# Substitutions in a minibinder against a Nitrosopumilus DUF4065 protein

A loop tyrosine, flanked by tryptophan and lysine, is the most distinctive residue of this site on the DUF4065 domain-containing protein from an unclassified Nitrosopumilus. Around it lie more aromatic rings and two arginines, and the site continues along a helix bearing several glutamines.

Target sequence: MVLFADNSTIRILNSFCDVSMNEFDNRLKLQKIAFLAQKLGAVGGFTFSWYKRGPYSPSLTQALFQCEQVGQLGKKQQLKPHEEKIIEQIIKLTGENGVDDPKILELHASVWYLIPDWQEPPNIEHVISVMSSEKPAYSQAEVSQAISNVLKFRKTAAA

Starting minibinder, 86 residues: EEDLFEILDKAFAKQPKIYFKAKKDLHDYLHHGHSHSSLSPAELAALIAETKAKVQLLLKAHEILAGGEDDPEKQKEVRKIIKAAQ

Backbone model:
């Protein structure tokens, strides 16, 4: 059995978000926030794959339903200082209104997925090309701004 | 038409709820001699096995769909798995 009290990603979701698993849209929101939290250094162990609606982890969905069944979903716990910092960074990354905007969440998560942690310098042309071909609803200006936002926080996540 | 990812997510979301509830109900029976479930311990065990198998099928559907949402053959296989898991 996974101990959810020790999972930083789940603690962040429980503290920061409406964690309802009842509706598709909220399940999708939790996925993007969890992805960004792990990119910013949260320990969660969830592996995300590429989907048109942004990075998604089936194992996170399973973990959240198990958390719900054992009464731990939405249970707030005192966050560690680095977890509080990660929440602050998510808000700065997406903007205060962006944490509830599915398009802003999808955009930033998708962009960050396409920039491997090991890749220096990041291949910005590749990110723009993939986003243009696979997610054409986002303008090049929107993608470029999201890349700039991600690169700012990607450096701090390595610290 | 509802997109395939959303169809898969809804099918996938259904099974873990059933699976984990059935496991809790069986555990309560085995440790407390009773549970609030209307299902017998044998029926709960069968439901656990059934939902576990459906979850594994739907996890395979996610493996196929990820990165392949525009591939008609992958779309066809994912739809087949979703139907089999109903």
């Amino acid at each position: 059995m996974v101990l959810f009290a020790d999972n930083s990603t789940i603690r962040i979701l429980n503290s920061f978000c409406d964690v309802s698993m009842n509706e598709f849209d909220n399940r999708l929101k939790l996925q993007k926030i969890a992805f960004l939290a792990q990119k910013l250094g949260a320990v969660g162990g969830f592996t995300f794959s590429w989907y048109k609606r942004g990075p998604y982890s089936p194992s996170l969905t399973q973990a959240l339903f198990q958390c719900e069944q054992v009464g731990q979903l939405g249970k707030k716990q005192q966050l560690k200082p680095h977890e509080e910092k990660i929440i602050e960074q998510i808000i700065k990354l997406t903007g205060e209104n962006g944490v509830d905007d599915p398009k802003i969440l999808e955009l930033h998560a998708s962009v960050w997925y396409l920039i491997p942690d090991w890749q220096e310098p990041p291949n910005i042309e590749h990110v723009i090309s993939v986003m243009s071909s696979e997610k054409p609803a986002y303008s090049q200006a929107e993608v470029s701004q999201a890349i700039s936002n991600v690169l700012k926080f990607r450096k701090t996540a390595a610290a | 038409e509802e997109d395939l990812f959303e169809i898969l997510d809804k099918a996938f979301a259904k099974q873990p709820k059933i699976y984990f509830k059935a496991k809790k109900d069986l555990h309560d029976y085995l440790h407390h001699g009773h549970s609030h479930s209307s299902l017998s311990p044998a029926e709960l065990a069968a439901l656990i096995a059934e939902t576990k198998a459906k979850v594994q099928l739907l996890l395979k559907a996610h493996e196929i769909l990820a990165g392949g949402e525009d591939d008609p053959e992958k779309q066809k296989e994912v739809r087949k798995i979703i139907k089999a898991a109903q």

All structures and binding effects described here come from computer modelling, not from measurement.

The binder's first helix runs from the target's Phe24 and Arg53 to its Phe65 and Gln69, while the second helix and the following loop gather around target Tyr51. Each candidate carries binder substitutions chosen by a script and is compared with the working design, meaning the best one so far.

## Glu6Asp + Pro16Leu + Lys17Glu + Ala66Arg

With Glu6Asp + Pro16Leu + Lys17Glu + Ala66Arg, the candidate is expected to be a much weaker binder and is dropped. In the working design's first helix, Glu6 pairs with target Arg53, Pro16 rests on target Phe65, and Lys17 only grazes the surface. Loop residue Ala66 sits against target Tyr51. An arginine there might crowd an already basic target loop, but the model cannot place this candidate reliably, so the cause stays open.

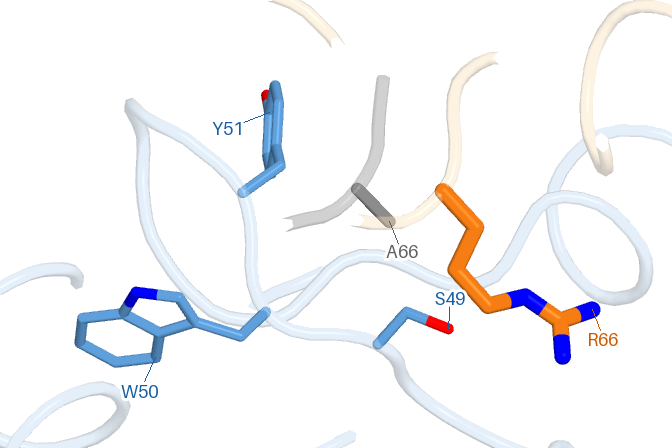
Ala66Arg, with the old side chain in gray, the new one in orange, and target Ser49, Trp50 and Tyr51 in blue. Only one of the repeated predictions is pictured each time, with dashes for its possible hydrogen bonds; the text goes by what most predictions agree on, which may be fewer bonds.

## Asp9Ile

Asp9Ile, in the first helix, is computed to be strongly unfavorable. The aspartate lies against target Phe24, forms a salt bridge with Arg27 and hydrogen-bonds to Tyr56. Isoleucine touches both rings but can make neither polar interaction. Other contacts go too, including the salt bridge from binder Asp3 to target Arg53. The likely lesson is that this spot prefers a carboxylate despite its aromatic surroundings.

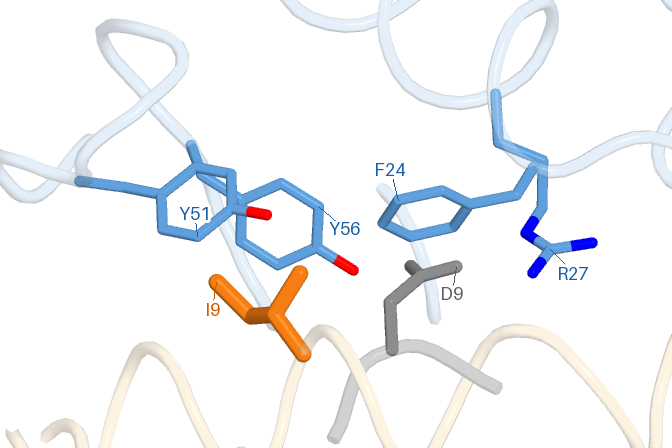
Asp9Ile among target Phe24, Arg27, Tyr51 and Tyr56.

## Glu69Asp

Predicted binding is essentially unchanged by Glu69Asp, which is not adopted. From the binder's loop, glutamate reaches target Tyr51 and Lys52 and hydrogen-bonds to the lysine's backbone. The shorter aspartate makes no lasting contact, and binder His62 loses a hydrogen bond to target Tyr51. These interactions apparently contribute little.

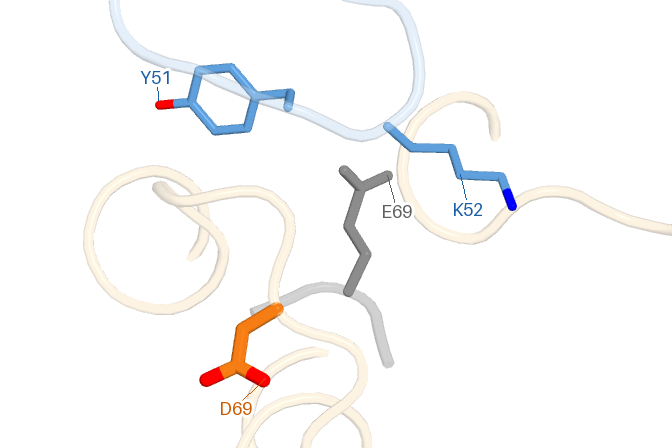
Glu69Asp beside target Tyr51 and Lys52.

## Asp9Glu + Phe20Lys + His62Phe + Gly67Asp

The combination Asp9Glu + Phe20Lys + His62Phe + Gly67Asp is computed to be highly unfavorable. Beforehand, binder Asp9 pairs with target Arg27, and Phe20 covers target Gln66 and Gln69. His62, in the second helix, hydrogen-bonds to target Tyr51, and loop residue Gly67 bonds backbone to backbone with target Trp50. Glycine allows backbone shapes that other residues resist, so replacing it could disturb that pairing. Without a dependable model of the new complex, no single substitution can be blamed.

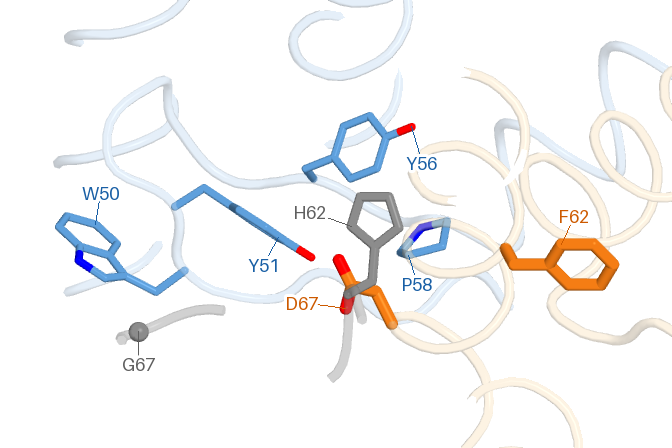
His62Phe and Gly67Asp, overlaid on the working design's pose, with target Trp50, Tyr51, Tyr56 and Pro58.

## Glu6Asp + Lys17Ser + Leu59Val + Leu65Trp

A far weaker binder is expected from Glu6Asp + Lys17Ser + Leu59Val + Leu65Trp. In the first helix, it shortens the acid paired with target Arg53 and removes a peripheral lysine. In the second, it shrinks Leu59, which touches target Gln62, and enlarges Leu65, which touches target Tyr51. That reshaping may spoil the fit, although the candidate's placement is too uncertain to show new contacts.

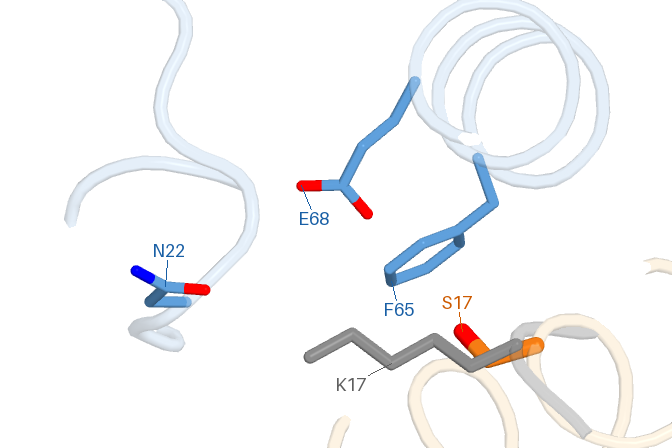
Lys17Ser, superimposed on the earlier pose, near target Asn22, Phe65 and Glu68.

## Phe5Gly + Asp9Glu + Phe12Met + His62Asn

Phe5Gly + Asp9Glu + Phe12Met + His62Asn is computed to be very unfavorable. Besides lengthening the acid at position 9, it removes the binder rings that cover target Phe24 and Leu28 (Phe5), Pro58 and Thr61 (Phe12), and Tyr51 and Tyr56 (His62). No credible bound arrangement emerges. Lost packing is a plausible reason, and glycine may also destabilize the first helix.

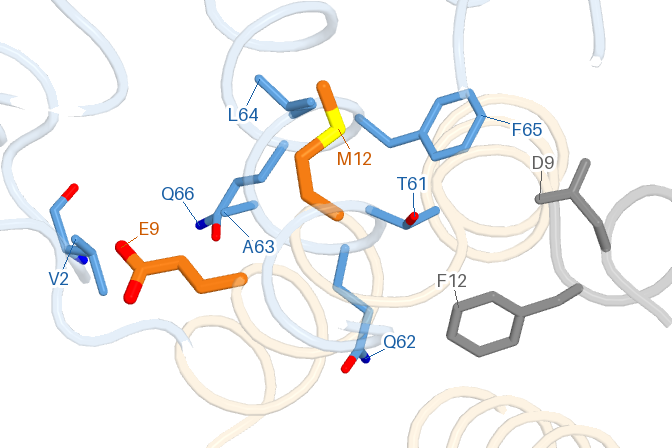
Phe12Met and Asp9Glu, laid onto the earlier pose, with target Thr61, Gln62, Phe65 and Gln66.

## Asp9Trp + Lys24Tyr + Leu65Met + Glu69Thr

The candidate carrying Asp9Trp + Lys24Tyr + Leu65Met + Glu69Thr is expected to be a much weaker binder. In the working design, Lys24 of the first helix just brushes target Gln69, while Leu65 and Glu69 lean on target Tyr51. The new contacts cannot be assigned. Asp9Trp is a reasonable suspect because, like isoleucine, tryptophan offers target Arg27 no countercharge, but its effect is not isolated.

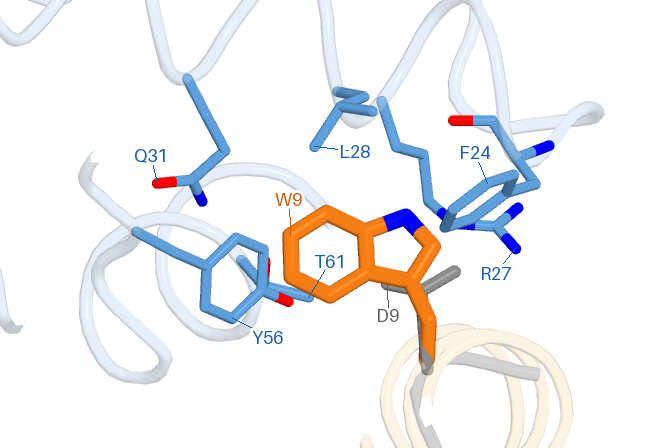
Asp9Trp, overlaid on the earlier pose, among target Phe24, Arg27, Leu28 and Tyr56.

## Glu6Tyr

Glu6Tyr is computed to be roughly neutral, so glutamate stays. Tyrosine preserves this first-helix position's contact with target Phe24 and gives up the salt bridge to Arg53. Ion pairs that compete with water often yield little net energy, which may be the case here.

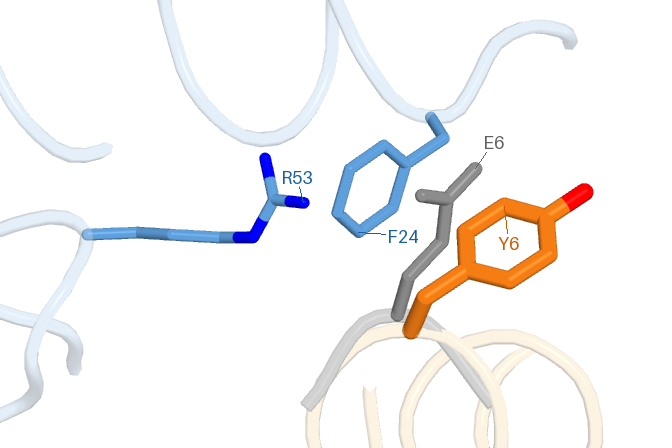
Glu6Tyr next to target Phe24 and Arg53.

## Asp9Glu

With Asp9Glu alone, the candidate is expected to be a stronger binder and becomes the working design. Glutamate retains the salt bridge to target Arg27 and the contact with Phe24, and now lies against Tyr56 instead of hydrogen-bonding to it. Along the same helix, binder Lys10, Phe20 and Lys24 gain contacts with target Phe24, Phe65 and Gln69, respectively.

The extra methylene may let the helix settle more comfortably while keeping the charge pair. Both earlier combinations containing Asp9Glu therefore probably suffer from their other substitutions.

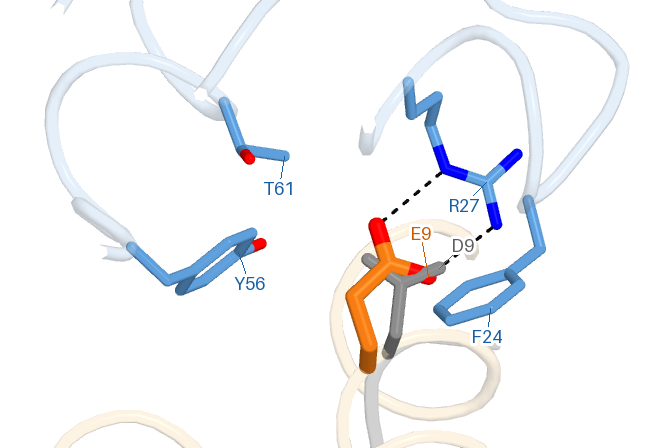
Asp9Glu with target Phe24, Arg27, Tyr56 and Thr61.

## Phe12His

Phe12His, in the first helix, is computed to be unfavorable and is set aside. Phenylalanine covers target Pro58, Thr61 and Gln62. Histidine adds a hydrogen bond to that glutamine but lets go of the proline, as does binder Leu59. Binder Lys24 also leaves target Gln69, and binder His62 loses a hydrogen bond to target Tyr51. Although binder Glu9 gains one to target Tyr56, the new polar contacts seem not to repay the losses.

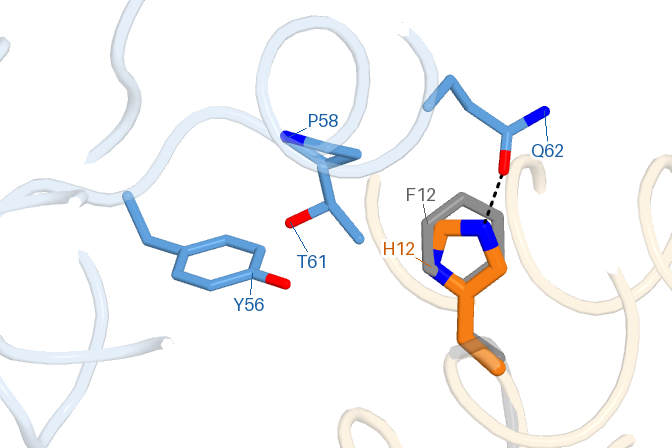
Phe12His facing target Tyr56, Pro58, Thr61 and Gln62.

## Phe5Tyr + Glu9Gln + Phe12Leu + Asp70Ser

Together, Phe5Tyr + Glu9Gln + Phe12Leu + Asp70Ser are computed to be strongly unfavorable. They neutralize binder Glu9 and loop residue Asp70, the partners of target Arg27 and Lys52. They also add a hydroxyl to the closely surrounded Phe5 and remove the ring over target Pro58. Poorer charge matching could contribute, but the model finds no trustworthy docking from which to judge.

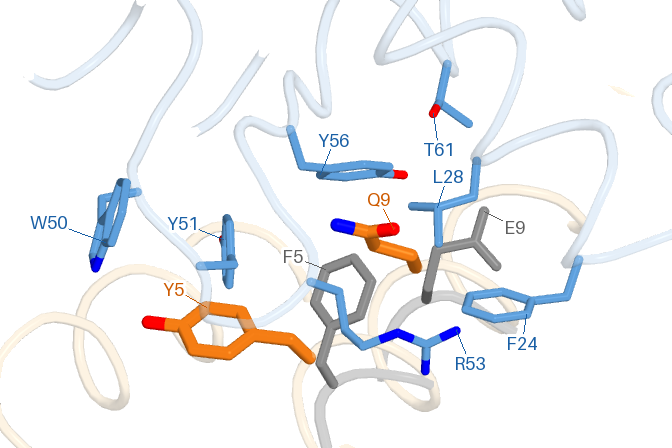
Glu9Gln and Phe5Tyr, superimposed on the earlier pose, with target Phe24, Leu28, Tyr51, Arg53 and Tyr56.

## Phe12His + Pro16Ala + His36Ser + His62Phe

The combination Phe12His + Pro16Ala + His36Ser + His62Phe is computed to be favorable, and all four join Asp9Glu in the working design. This time binder His12 hydrogen-bonds to target Gln62 while staying on Pro58 and Thr61. Ala16 keeps proline's contact with target Phe65, though not with Gln62. In the second helix, Phe62 trades histidine's side-chain hydrogen bond to target Tyr51 for packing against it, and retains the backbone bond. Binder Glu9 gains a hydrogen bond to target Tyr56, while loop position 36 makes no persistent contact in either form.

Alanine may give a more regular helix than proline, and phenylalanine may better suit the target's tyrosines. Neither idea is tested separately, and His12 could be helping here or merely being compensated for.

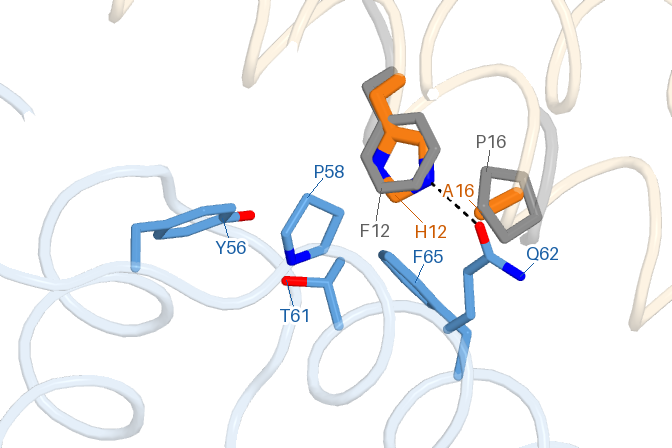
Phe12His and Pro16Ala along target Tyr56, Pro58, Thr61, Gln62 and Phe65.

## Glu6Gln

Glu6Gln leaves expected binding about where it was and is not retained. Glutamine still touches target Phe24 and replaces the salt bridge to Arg53 with a hydrogen bond. As with tyrosine, the charge at binder position 6 appears dispensable.

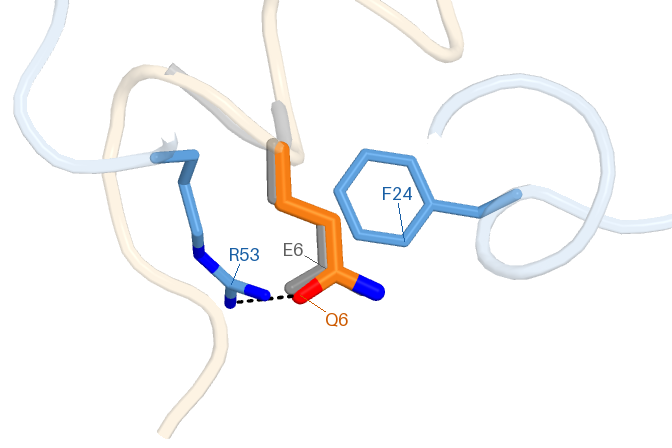
Glu6Gln beside target Phe24 and Arg53.

## Glu6Val

Neither a stronger nor a weaker binder is expected from Glu6Val, and the working design stands. Valine keeps only the contact with target Phe24, suggesting that this position needs no polar link to target Arg53 at all.

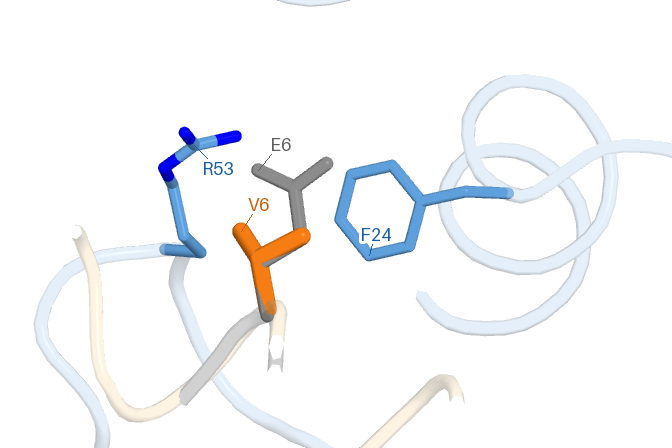
Glu6Val near target Phe24 and Arg53.

## Lys24Gln

The computed effect of Lys24Gln is negligible, so lysine remains. Both side chains reach from the first helix to rest against target Gln69. The lysine has no salt bridge to lose, which probably explains why a long neutral residue serves equally well.

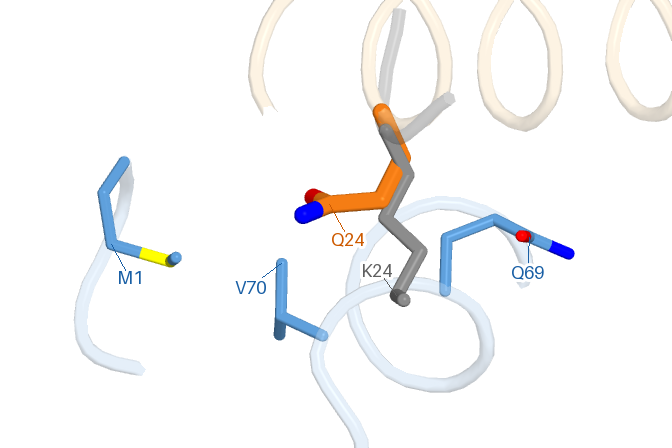
Lys24Gln with target Met1, Gln69 and Val70.

## Phe5Arg

The Phe5Arg candidate is expected to be a far weaker binder. Phenylalanine, early in the first helix, nestles among target Phe24, Leu28, Tyr51, Arg53 and Tyr56. Arginine touches only Tyr51 and Arg53, bringing two positive charges close together, and binder Asp3 loses its salt bridge to that target arginine. Lost hydrophobic packing and repulsion probably both contribute.

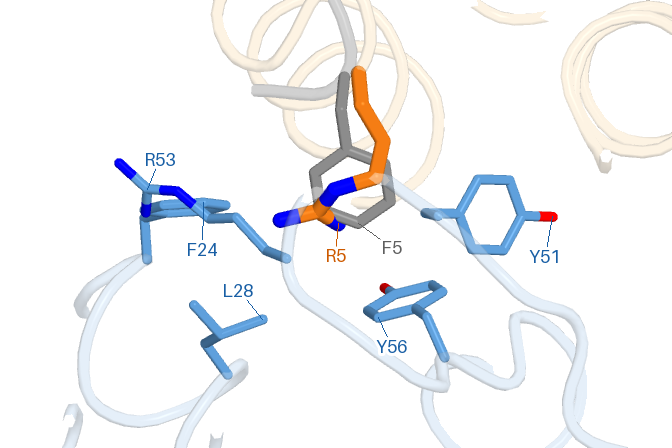
Phe5Arg among target Phe24, Leu28, Tyr51, Arg53 and Tyr56.

## Phe5Leu + Glu9Phe + Ala13His + Val55Ile

Phe5Leu + Glu9Phe + Ala13His + Val55Ile is computed to be unfavorable and is not carried forward. Binder Leu5 withdraws from target Phe24, Leu28 and Tyr56. The new Phe9 covers them, at the price of the salt bridge to target Arg27. One turn along, His13 keeps alanine's contacts and adds others, including hydrogen bonds to target Arg27 and Tyr56. Position 55, in the second helix, skims target Gln62 either way, and binder Asp3 loses its pairing with target Arg53. The replacement contacts may soften the loss, but they appear not to match the original ring and acid.

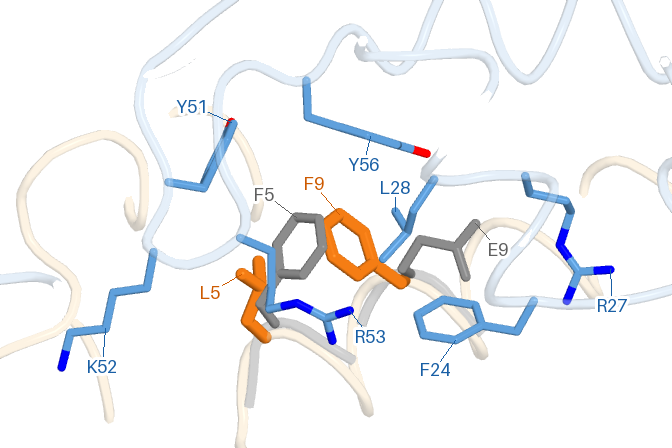
Glu9Phe and Phe5Leu with target Phe24, Arg27, Leu28, Tyr51, Arg53 and Tyr56.

## The resulting design

The best design overall carries Asp9Glu + Phe12His + Pro16Ala + His36Ser + His62Phe. It is expected to be a much stronger binder than the starting one, and its interface is modelled with confidence.

Final sequence: EEDLFEILEKAHAKQAKIYFKAKKDLHDYLHHGHSSSSLSPAELAALIAETKAKVQLLLKAFEILAGGEDDPEKQKEVRKIIKAAQ

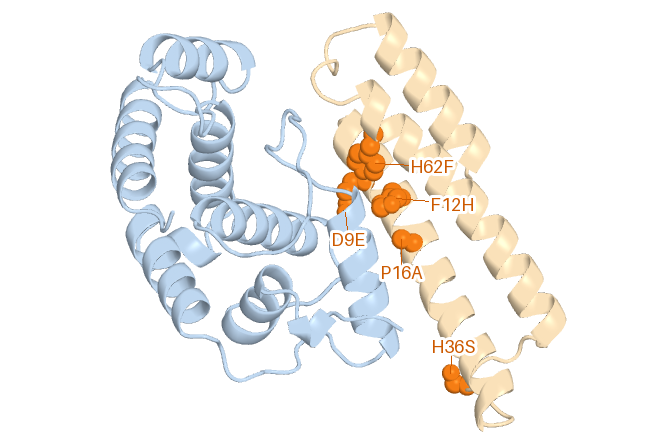
The whole final complex, with the target in pale blue, the binder in pale orange, and side chains that differ from the start as orange spheres.

## What this target wants from a binder

The predictions favor a hydrophobic ring at binder position 5, set among target Phe24, Leu28, Tyr51 and Tyr56, and an acid at position 9 facing target Arg27, with glutamate preferred to aspartate. They also favor binder His12, Ala16 and Phe62, though only as tested together with Ser36. A polar residue at position 12 seems acceptable when packing against target Pro58 survives.

Binder Leu65, Ala66, Gly67 and Asp70 hold the target loop from Trp50 to Lys52. Keeping them is prudent, although they are changed only in combinations. There is more freedom at binder position 6, where tyrosine, glutamine and valine are computed to be about neutral, and conservative substitutions are tolerated at 24 and 69.

The predictions argue against a positive charge at position 5, against trading the acid at 9 for a hydrophobic side chain, and against gaining a hydrogen bond at 12 at the expense of packing.